Side-chain edits in a minibinder against a lipoyl-binding domain

A phenylalanine is the only aromatic residue at the site studied here, where it lies among aspartates, glutamates and aliphatic side chains on the strands and loops of a lipoyl-binding domain-containing protein from Planctomycetota. All structures and outcomes below were computed, and none was measured in an experiment.

Target sequence: MIPRDLKYTSNHEWVNIKGRTACIGITEFALDGLGKVLNLDLPNKEDELLVGVALGDVETTDALHEITSPVEGFVAEVNDTPLNNPDILKKDPYKRGWLLKVKLSTPERVDSLLSADEYLSLTQKKSKK

Starting binder, 91 residues: SLRRELKERFAGMSPREAIEARLAYYLEVVRREGLGEEALARYERAKRRYEERSAGWTPARLRRFPAFAGALLLQALELAERLRRTGERPR

Structure prediction before any mutation:
């Protein structure tokens, strides 16, 4: 069951916005069916993010999953845990698997964010892919 | 389309060539179209990040930065088109 207190993108990112900061990760569905996780590449602290632009990726045995930014701002913190142990992205994507904390530069510029119910509906629809 | 025209303009470039060309064109658009101080500041930040940090970037990071520069350029061109239609100019 995915967290109901988070917001989601159609590209399998989750985001938690509190004031002028956001925490970003990927959902359990982002890597579904892609095999073993080989590598995670993320931006550095202070790097600028633009809404809808690739910020990093997850390399798996079967494919590369590109992560796009749901927000605009600057990276305040990068989680070393999934960088050192990328299997956490499959085991605990919503807690220990957070990726970035972002200081929002333009809080109103966000991607089209979905509720948990809206996102789950989308994942069932996209299963025909 | 605008996206297609940009793809053709930058076709065949290495990542570093693409970054430099896209940022140069972004600045040209900002100045030519009078997009204002905020648009110029975005150029300054992107250029500084590239010049000061790119020697240490991984291949993956170097591969992705052209897309960031391209997104800035696309946003500037779209803003310029909107401003030409409305006649509004930031100063």
């Amino acid at each position: 069951m995915i967290p109901r207190d988070l917001k989601y993108t159609s590209n399998h990112e989750w985001v938690n916005i509190k004031g002028r900061t956001a925490c970003i990760g990927i959902t359990e569905f982002a890597l579904d069916g892609l095999g073993k996780v080989l590598n995670l590449d993320l931006p550095n602290k202070e790097d600028e993010l633009l809404v809808g632009v690739a910020l990093g990726d997850v390399e798996t045995t079967d494919a590369l999953h590109e992560i796009t930014s749901p927000v605009e701002g600057f990276v305040a913190e990068v989680n070393d845990t999934p960088l050192n142990n990328p299997d956490i992205l499959k085991k605990d994507p919503y807690k220990r698997g957070w990726l970035l904390k972002v200081k929002l530069s333009t809080p109103e510029r966000v991607d089209s964010l979905l509720s948990a119910d809206e996102y789950l509906s989308l994942t069932q629809k996209k299963s025909k892919k | 389309s605008l996206r297609r025209e940009l793809k053709e303009r930058f076709a065949g470039m290495s990542p570093r060539e693409a970054i430099e060309a896209r940022l140069a064109y972004y600045l040209e658009v900002v100045r030519r179209e009078g997009l204002g101080e905020e648009a110029l500041a975005r150029y300054e930040r992107a250029k500084r990040r590239y010049e000061e940090r790119s020697a240490g970037w991984t291949p993956a990071r170097l591969r992705r930065f052209p897309a960031f520069a391209g997104a800035l350029l696309l946003q500037a061109l779209e803003l310029a088109e909107r401003l030409r239609r409305t006649g509004e100019r930031p100063r």

The binder met the target through helices 3 and 4, where arginines faced the acidic residues and Phe68 and Leu72 lay against the target's Leu50. Each variant was compared with the reference, the best design up to that point. Edits always name binder residues.

Arg53→Trp/Arg61→Gln/Leu72→Ala ranked far worse. In the reference, Arg53 formed salt bridges with the target's Glu46 and Asp47, Arg61 hydrogen-bonded to its Asn44 and Leu42 backbone, and Leu72 covered its Leu50. The variant could not be placed reliably, and the loss could not be assigned to any one edit.

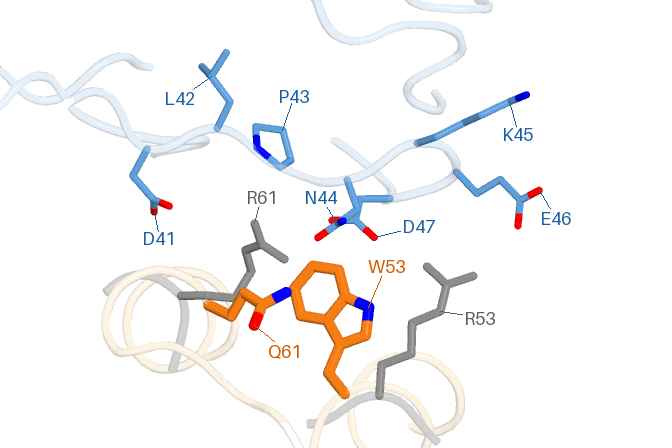
Arg53→Trp and Arg61→Gln laid onto the reference pose near target Leu42, Asn44, Glu46 and Asp47, with old side chains gray, new ones orange and target residues blue. Throughout, dashed lines are the polar contacts of just the one model drawn; the text goes by what most predictions agree on, which may be fewer bonds.

Arg42→Tyr/Arg49→Leu/Phe68→Met was predicted to be strongly deleterious, and its binding mode was uncertain. Tyrosine and leucine could not reproduce the arginines' salt bridges to the target's Glu72 and Asp47. Methionine also replaced the flat ring that had rested on target Glu48, Leu50 and Val53.

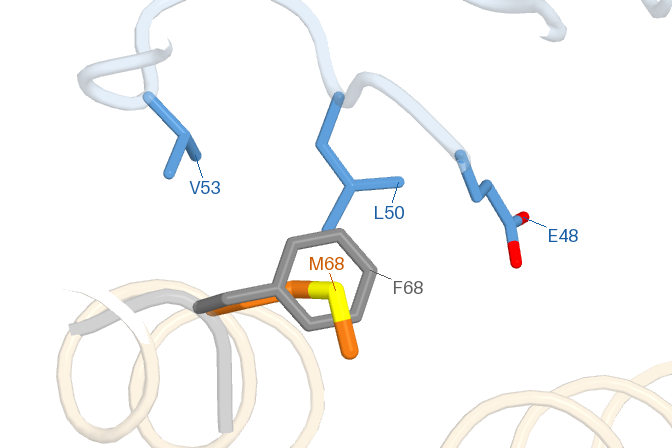
Phe68→Met laid onto the reference pose beside target Glu48, Leu50 and Val53.

For Arg42→Lys/Arg53→Gln, the predicted effect was positive. Lysine kept the salt bridge to the target's Glu72, although it lay near the like charge of target Arg109. Glutamine gave up the bridges to Glu46 and Asp47 and only grazed the target, suggesting that those bridges were dispensable. Elsewhere, binder Arg64 gained contact with target Ala54, and binder Phe68 with target Leu49. Neither edit was tested alone, and the pair entered the reference together.

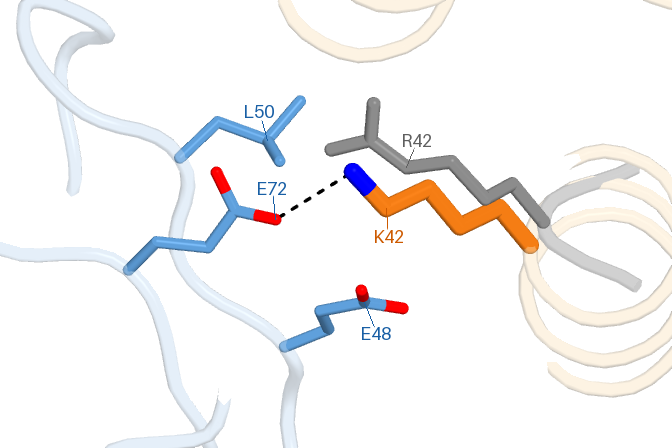
Arg42→Lys with target Glu48, Leu50 and Glu72.

Lys42→Gln/Ala60→Arg/Arg64→Gln was expected to hurt greatly. Arg64 had bridged the target's Asp41 and Asp57 while lying along its Ala54, Leu55 and Gly56, and Lys42 had paired with its Glu72. The variant had no dependable pose, so a new arginine at position 60, on the fringe of the same aspartates, apparently did not make up for neutralizing both.

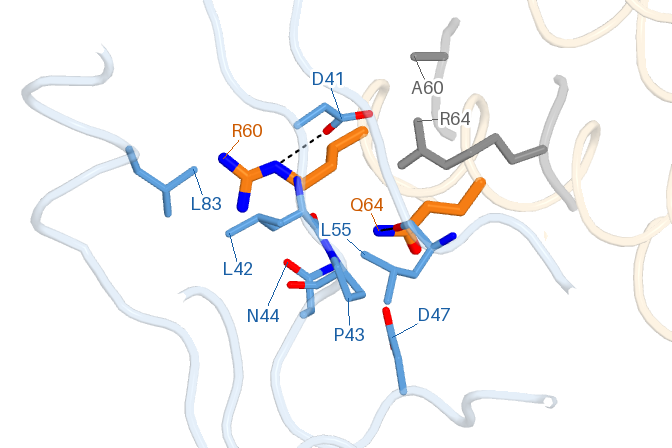
Ala60→Arg and Arg64→Gln with target Asp41, Leu42, Asn44 and Leu55.

With Leu40→Glu, predicted binding was essentially unchanged. Neither side chain at this helix 3 position made lasting contact with the target, and the edit was not retained.

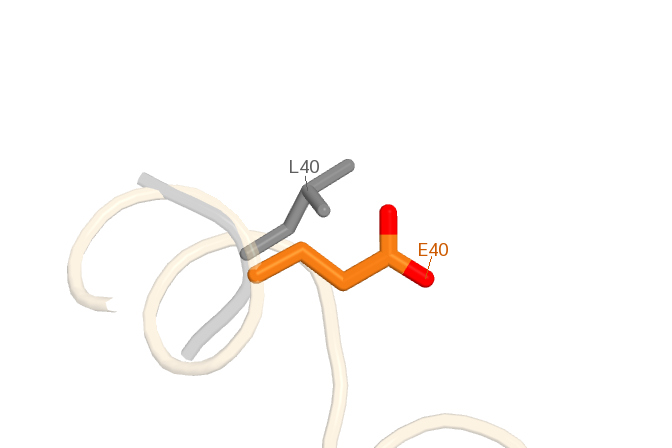
Leu40→Glu, with no target residue close enough to be drawn.

Arg45→Phe had a large negative predicted effect. This helix 3 arginine had both paired with the target's Glu48 and leaned against Phe74, the site's aromatic residue. A phenyl ring could in principle stack on Phe74 but offers nothing to a carboxylate. The complex could no longer be modelled with confidence, which suggested that the polar interaction mattered.

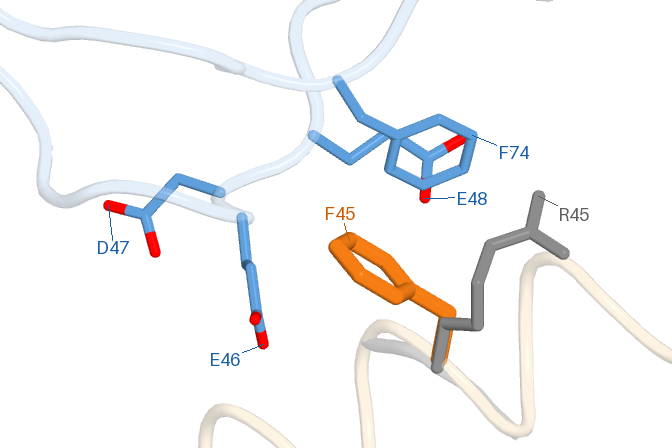
Arg45→Phe laid onto the reference pose near target Glu48 and Phe74.

Predicted binding was sharply reduced by Arg64→Met/Phe68→Tyr. Methionine lost both aspartate salt bridges and retained only the contact with target Gly56. Tyrosine rested on target Leu50 and Val53, whereas phenylalanine had covered Glu48, Leu49 and Leu50. Binder Gln53 gained a hydrogen bond to target Asp47, while binder Arg61 lost one to Asn44. The missing charge was a plausible cause, but the ring's shift could also have contributed.

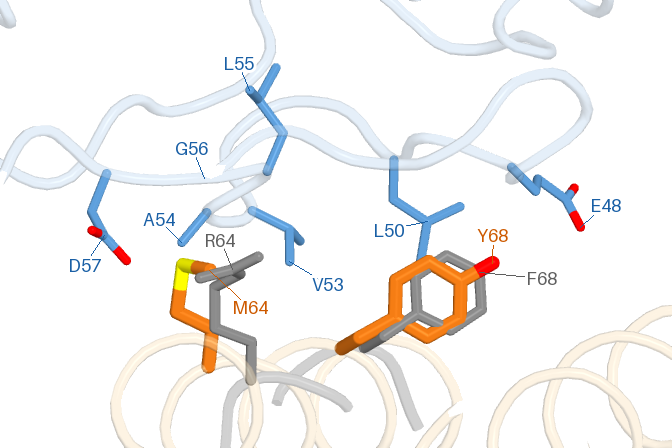
Arg64→Met and Phe68→Tyr with target Glu48, Leu50, Val53, Gly56 and Asp57.

Ala67→Phe was predicted to be neutral and was not adopted. The larger side chain only brushed the target's Val53, as alanine had, so the added hydrophobic surface found little to bury against.

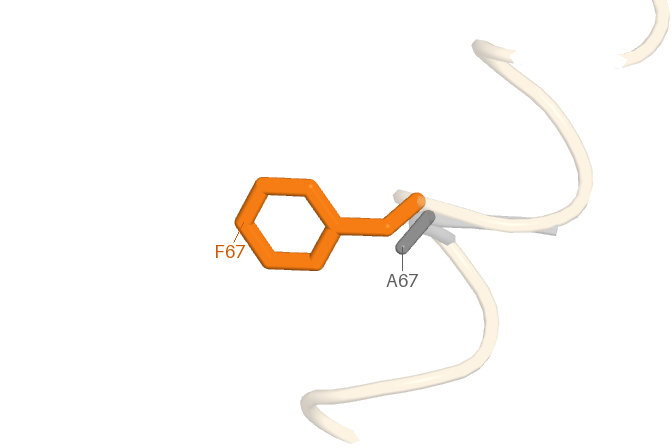
Ala67→Phe, with no target residue within drawing range.

Arg61→Tyr/Phe68→Leu/Gln75→Leu ranked much worse, with no reliable placement. In the reference, Arg61 now paired with the target's Asp41 in addition to making its hydrogen bonds, a combination that tyrosine could not match. Leucine removed the aromatic ring at position 68, while Gln75 had been only marginally near the target. Their separate effects were unresolved.

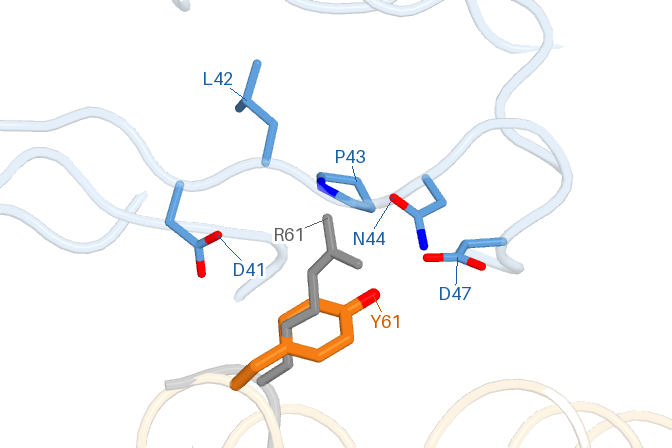
Arg61→Tyr laid onto the reference pose near target Asp41, Leu42 and Asn44.

Arg22→Gln was expected to help, and it was carried into the reference. This helix 2 position had no persistent contact with the target before or after the edit, so the contacts did not explain the gain.

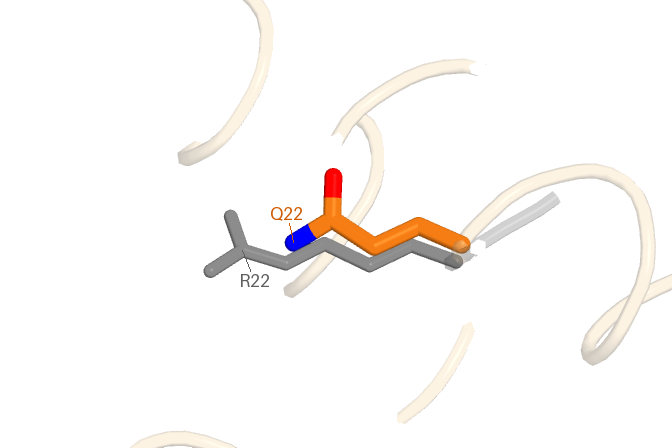
Arg22→Gln, with no target residue near enough to show.

Arg61→Leu was predicted to be highly deleterious. Leucine fell out of steady contact, forfeiting the salt bridge to the target's Asp41 and the hydrogen bonds to its Asn44 and Leu42 backbone. Binder Arg63 picked up Asp41, and binder Arg64 hydrogen-bonded to the backbone of target Leu55, but these did not compensate. As a single edit, it tied the loss to position 61.

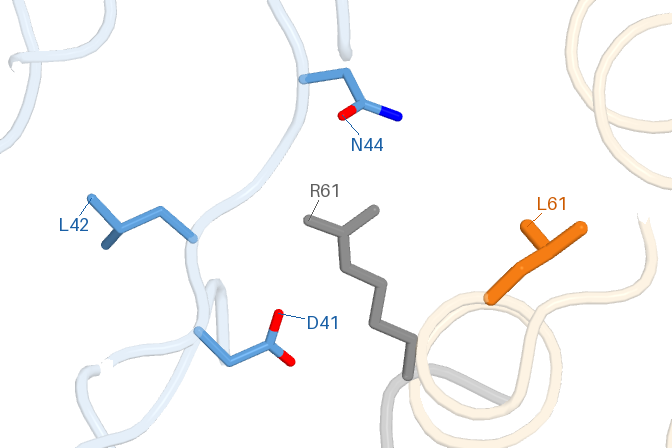
Arg61→Leu with target Asp41, Leu42 and Asn44.

For Lys42→Glu/Thr58→Val, the predicted effect was strongly negative, and the pose was undetermined. Glutamate replaced the partner of the target's Glu72 with a like charge. Loop residue Thr58 had only skimmed target Asp41, so the charge reversal was the likelier cause, though it was not isolated.

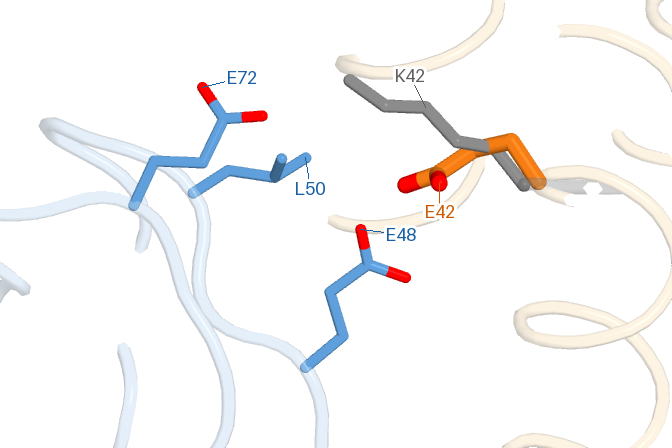
Lys42→Glu laid onto the reference pose near target Glu48, Leu50 and Glu72.

Arg45→Thr/Arg64→Asn/Phe68→His greatly reduced predicted binding. Short neutral side chains replaced the arginines that had reached the target's Glu48, Asp41 and Asp57, and a smaller, polar ring replaced the phenylalanine over its Leu49 and Leu50. With both charge pairing and hydrophobic cover altered, no trustworthy complex emerged.

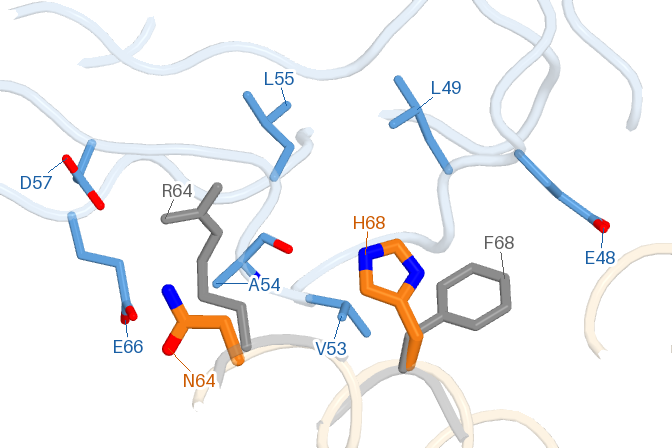
Arg64→Asn and Phe68→His laid onto the reference pose near target Glu48, Leu49, Leu55 and Asp57.

Arg3→Glu/Leu40→Glu/Pro66→Ala was predicted to be beneficial and became the reference. None of these positions, in helices 1, 3 and 4 respectively, held a steady contact with the target in either design. Replacing a proline may have steadied helix 4, which carried much of the interface, but this was an untested inference. Leu40→Glu alone had been neutral on an earlier reference.

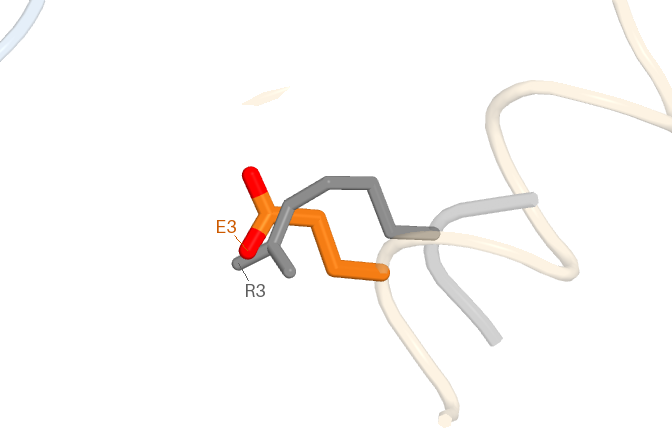
Arg3→Glu, with no target residue close enough to appear.

Arg61→Asn ranked far below the reference and gave no credible pose. Asparagine can donate hydrogen bonds, but it is uncharged and probably too short to serve the target's Asp41 and Leu42 backbone as arginine had. Together with the leucine result, this suggested a need for reach and positive charge beyond simple polarity.

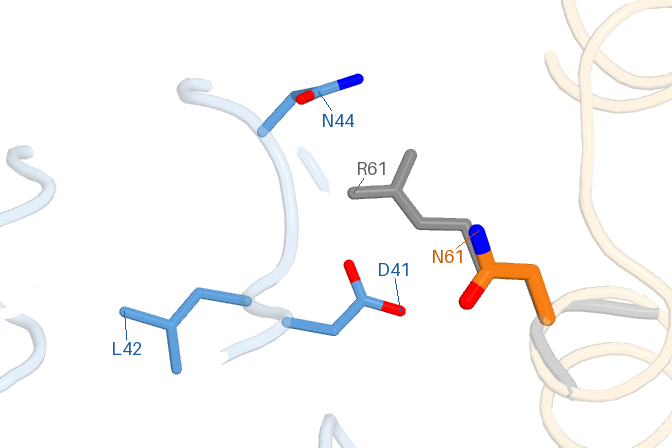
Arg61→Asn laid onto the reference pose near target Asp41, Leu42 and Asn44.

Arg45→Lys/Phe68→Tyr/Gln75→Met was expected to hurt substantially. Lysine kept the charge but hydrogen-bonded to the backbone of target Glu46, leaving Glu48 and Phe74. Tyrosine gained a hydrogen bond to target Glu48 but lost Leu49, and methionine settled against target Leu50. Binder Arg49 also lost its hydrogen bond to the Glu48 backbone. The new contacts apparently did not offset these losses, although no edit could be singled out.

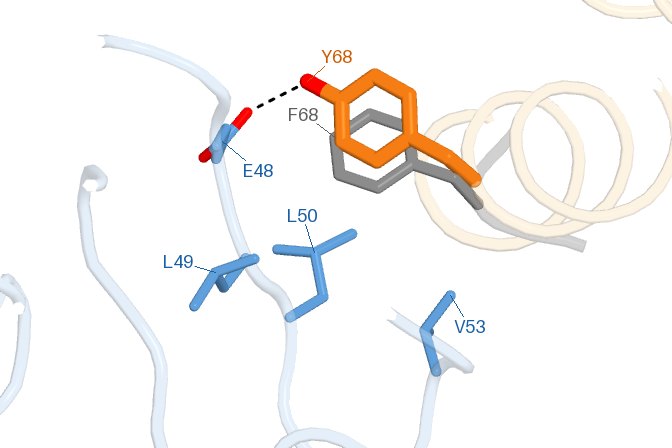
Phe68→Tyr with target Glu48, Leu49, Leu50 and Val53.

Arg49→Lys left predicted binding about the same, and arginine was kept. Lysine preserved the salt bridge to the target's Asp47 but lost the close packing against it and the hydrogen bond to the Glu48 backbone. The charge pair therefore seemed to be this position's main contribution.

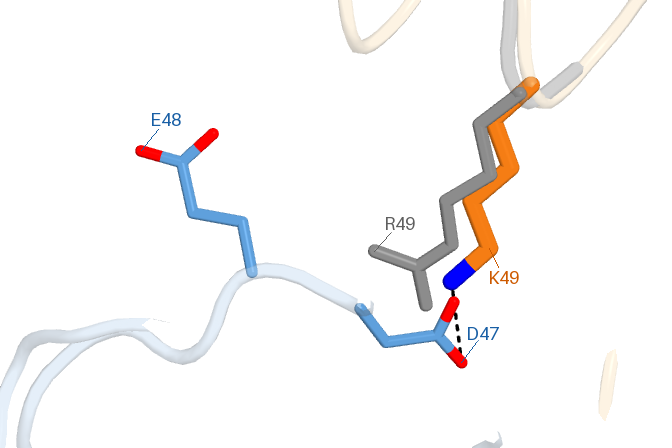
Arg49→Lys with target Asp47 and Glu48.

The best design overall carried Arg3→Glu/Arg22→Gln/Leu40→Glu/Arg42→Lys/Arg53→Gln/Pro66→Ala. It ranked far better than the start, and its interface was predicted with confidence.

Final binder: SLERELKERFAGMSPREAIEAQLAYYLEVVRREGLGEEAEAKYERAKRRYEEQSAGWTPARLRRFAAFAGALLLQALELAERLRRTGERPR

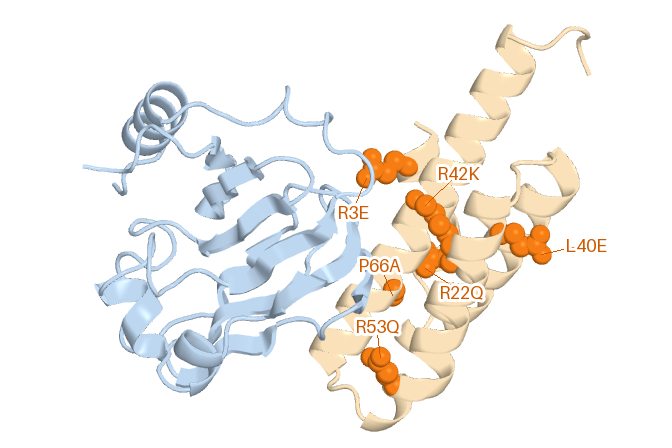
The final complex, with the target pale blue, the binder pale orange and side chains that differ from the start shown as orange spheres.

The predictions favored a binder that meets this target's carboxylates with long, positively charged side chains around a small hydrophobic contact. Single edits gave the clearest support for arginine at binder position 45, against target Glu48 and Phe74, and at 61, against target Asp41 and the Leu42 backbone. Arginine or lysine served at 42, opposite target Glu72, and at 49, opposite target Asp47, whereas position 53 did not need a charge. Arginine at 64, spanning target Asp41 and Asp57, and Phe68 and Leu72 over target Leu50 were also favored, though these were only changed alongside other edits. The predictions argued against neutralizing or reversing the retained interface charges, against replacing the ring at 68, and against assuming that lysine can always stand in for arginine. Extra bulk at the rim, at position 67, brought no expected benefit.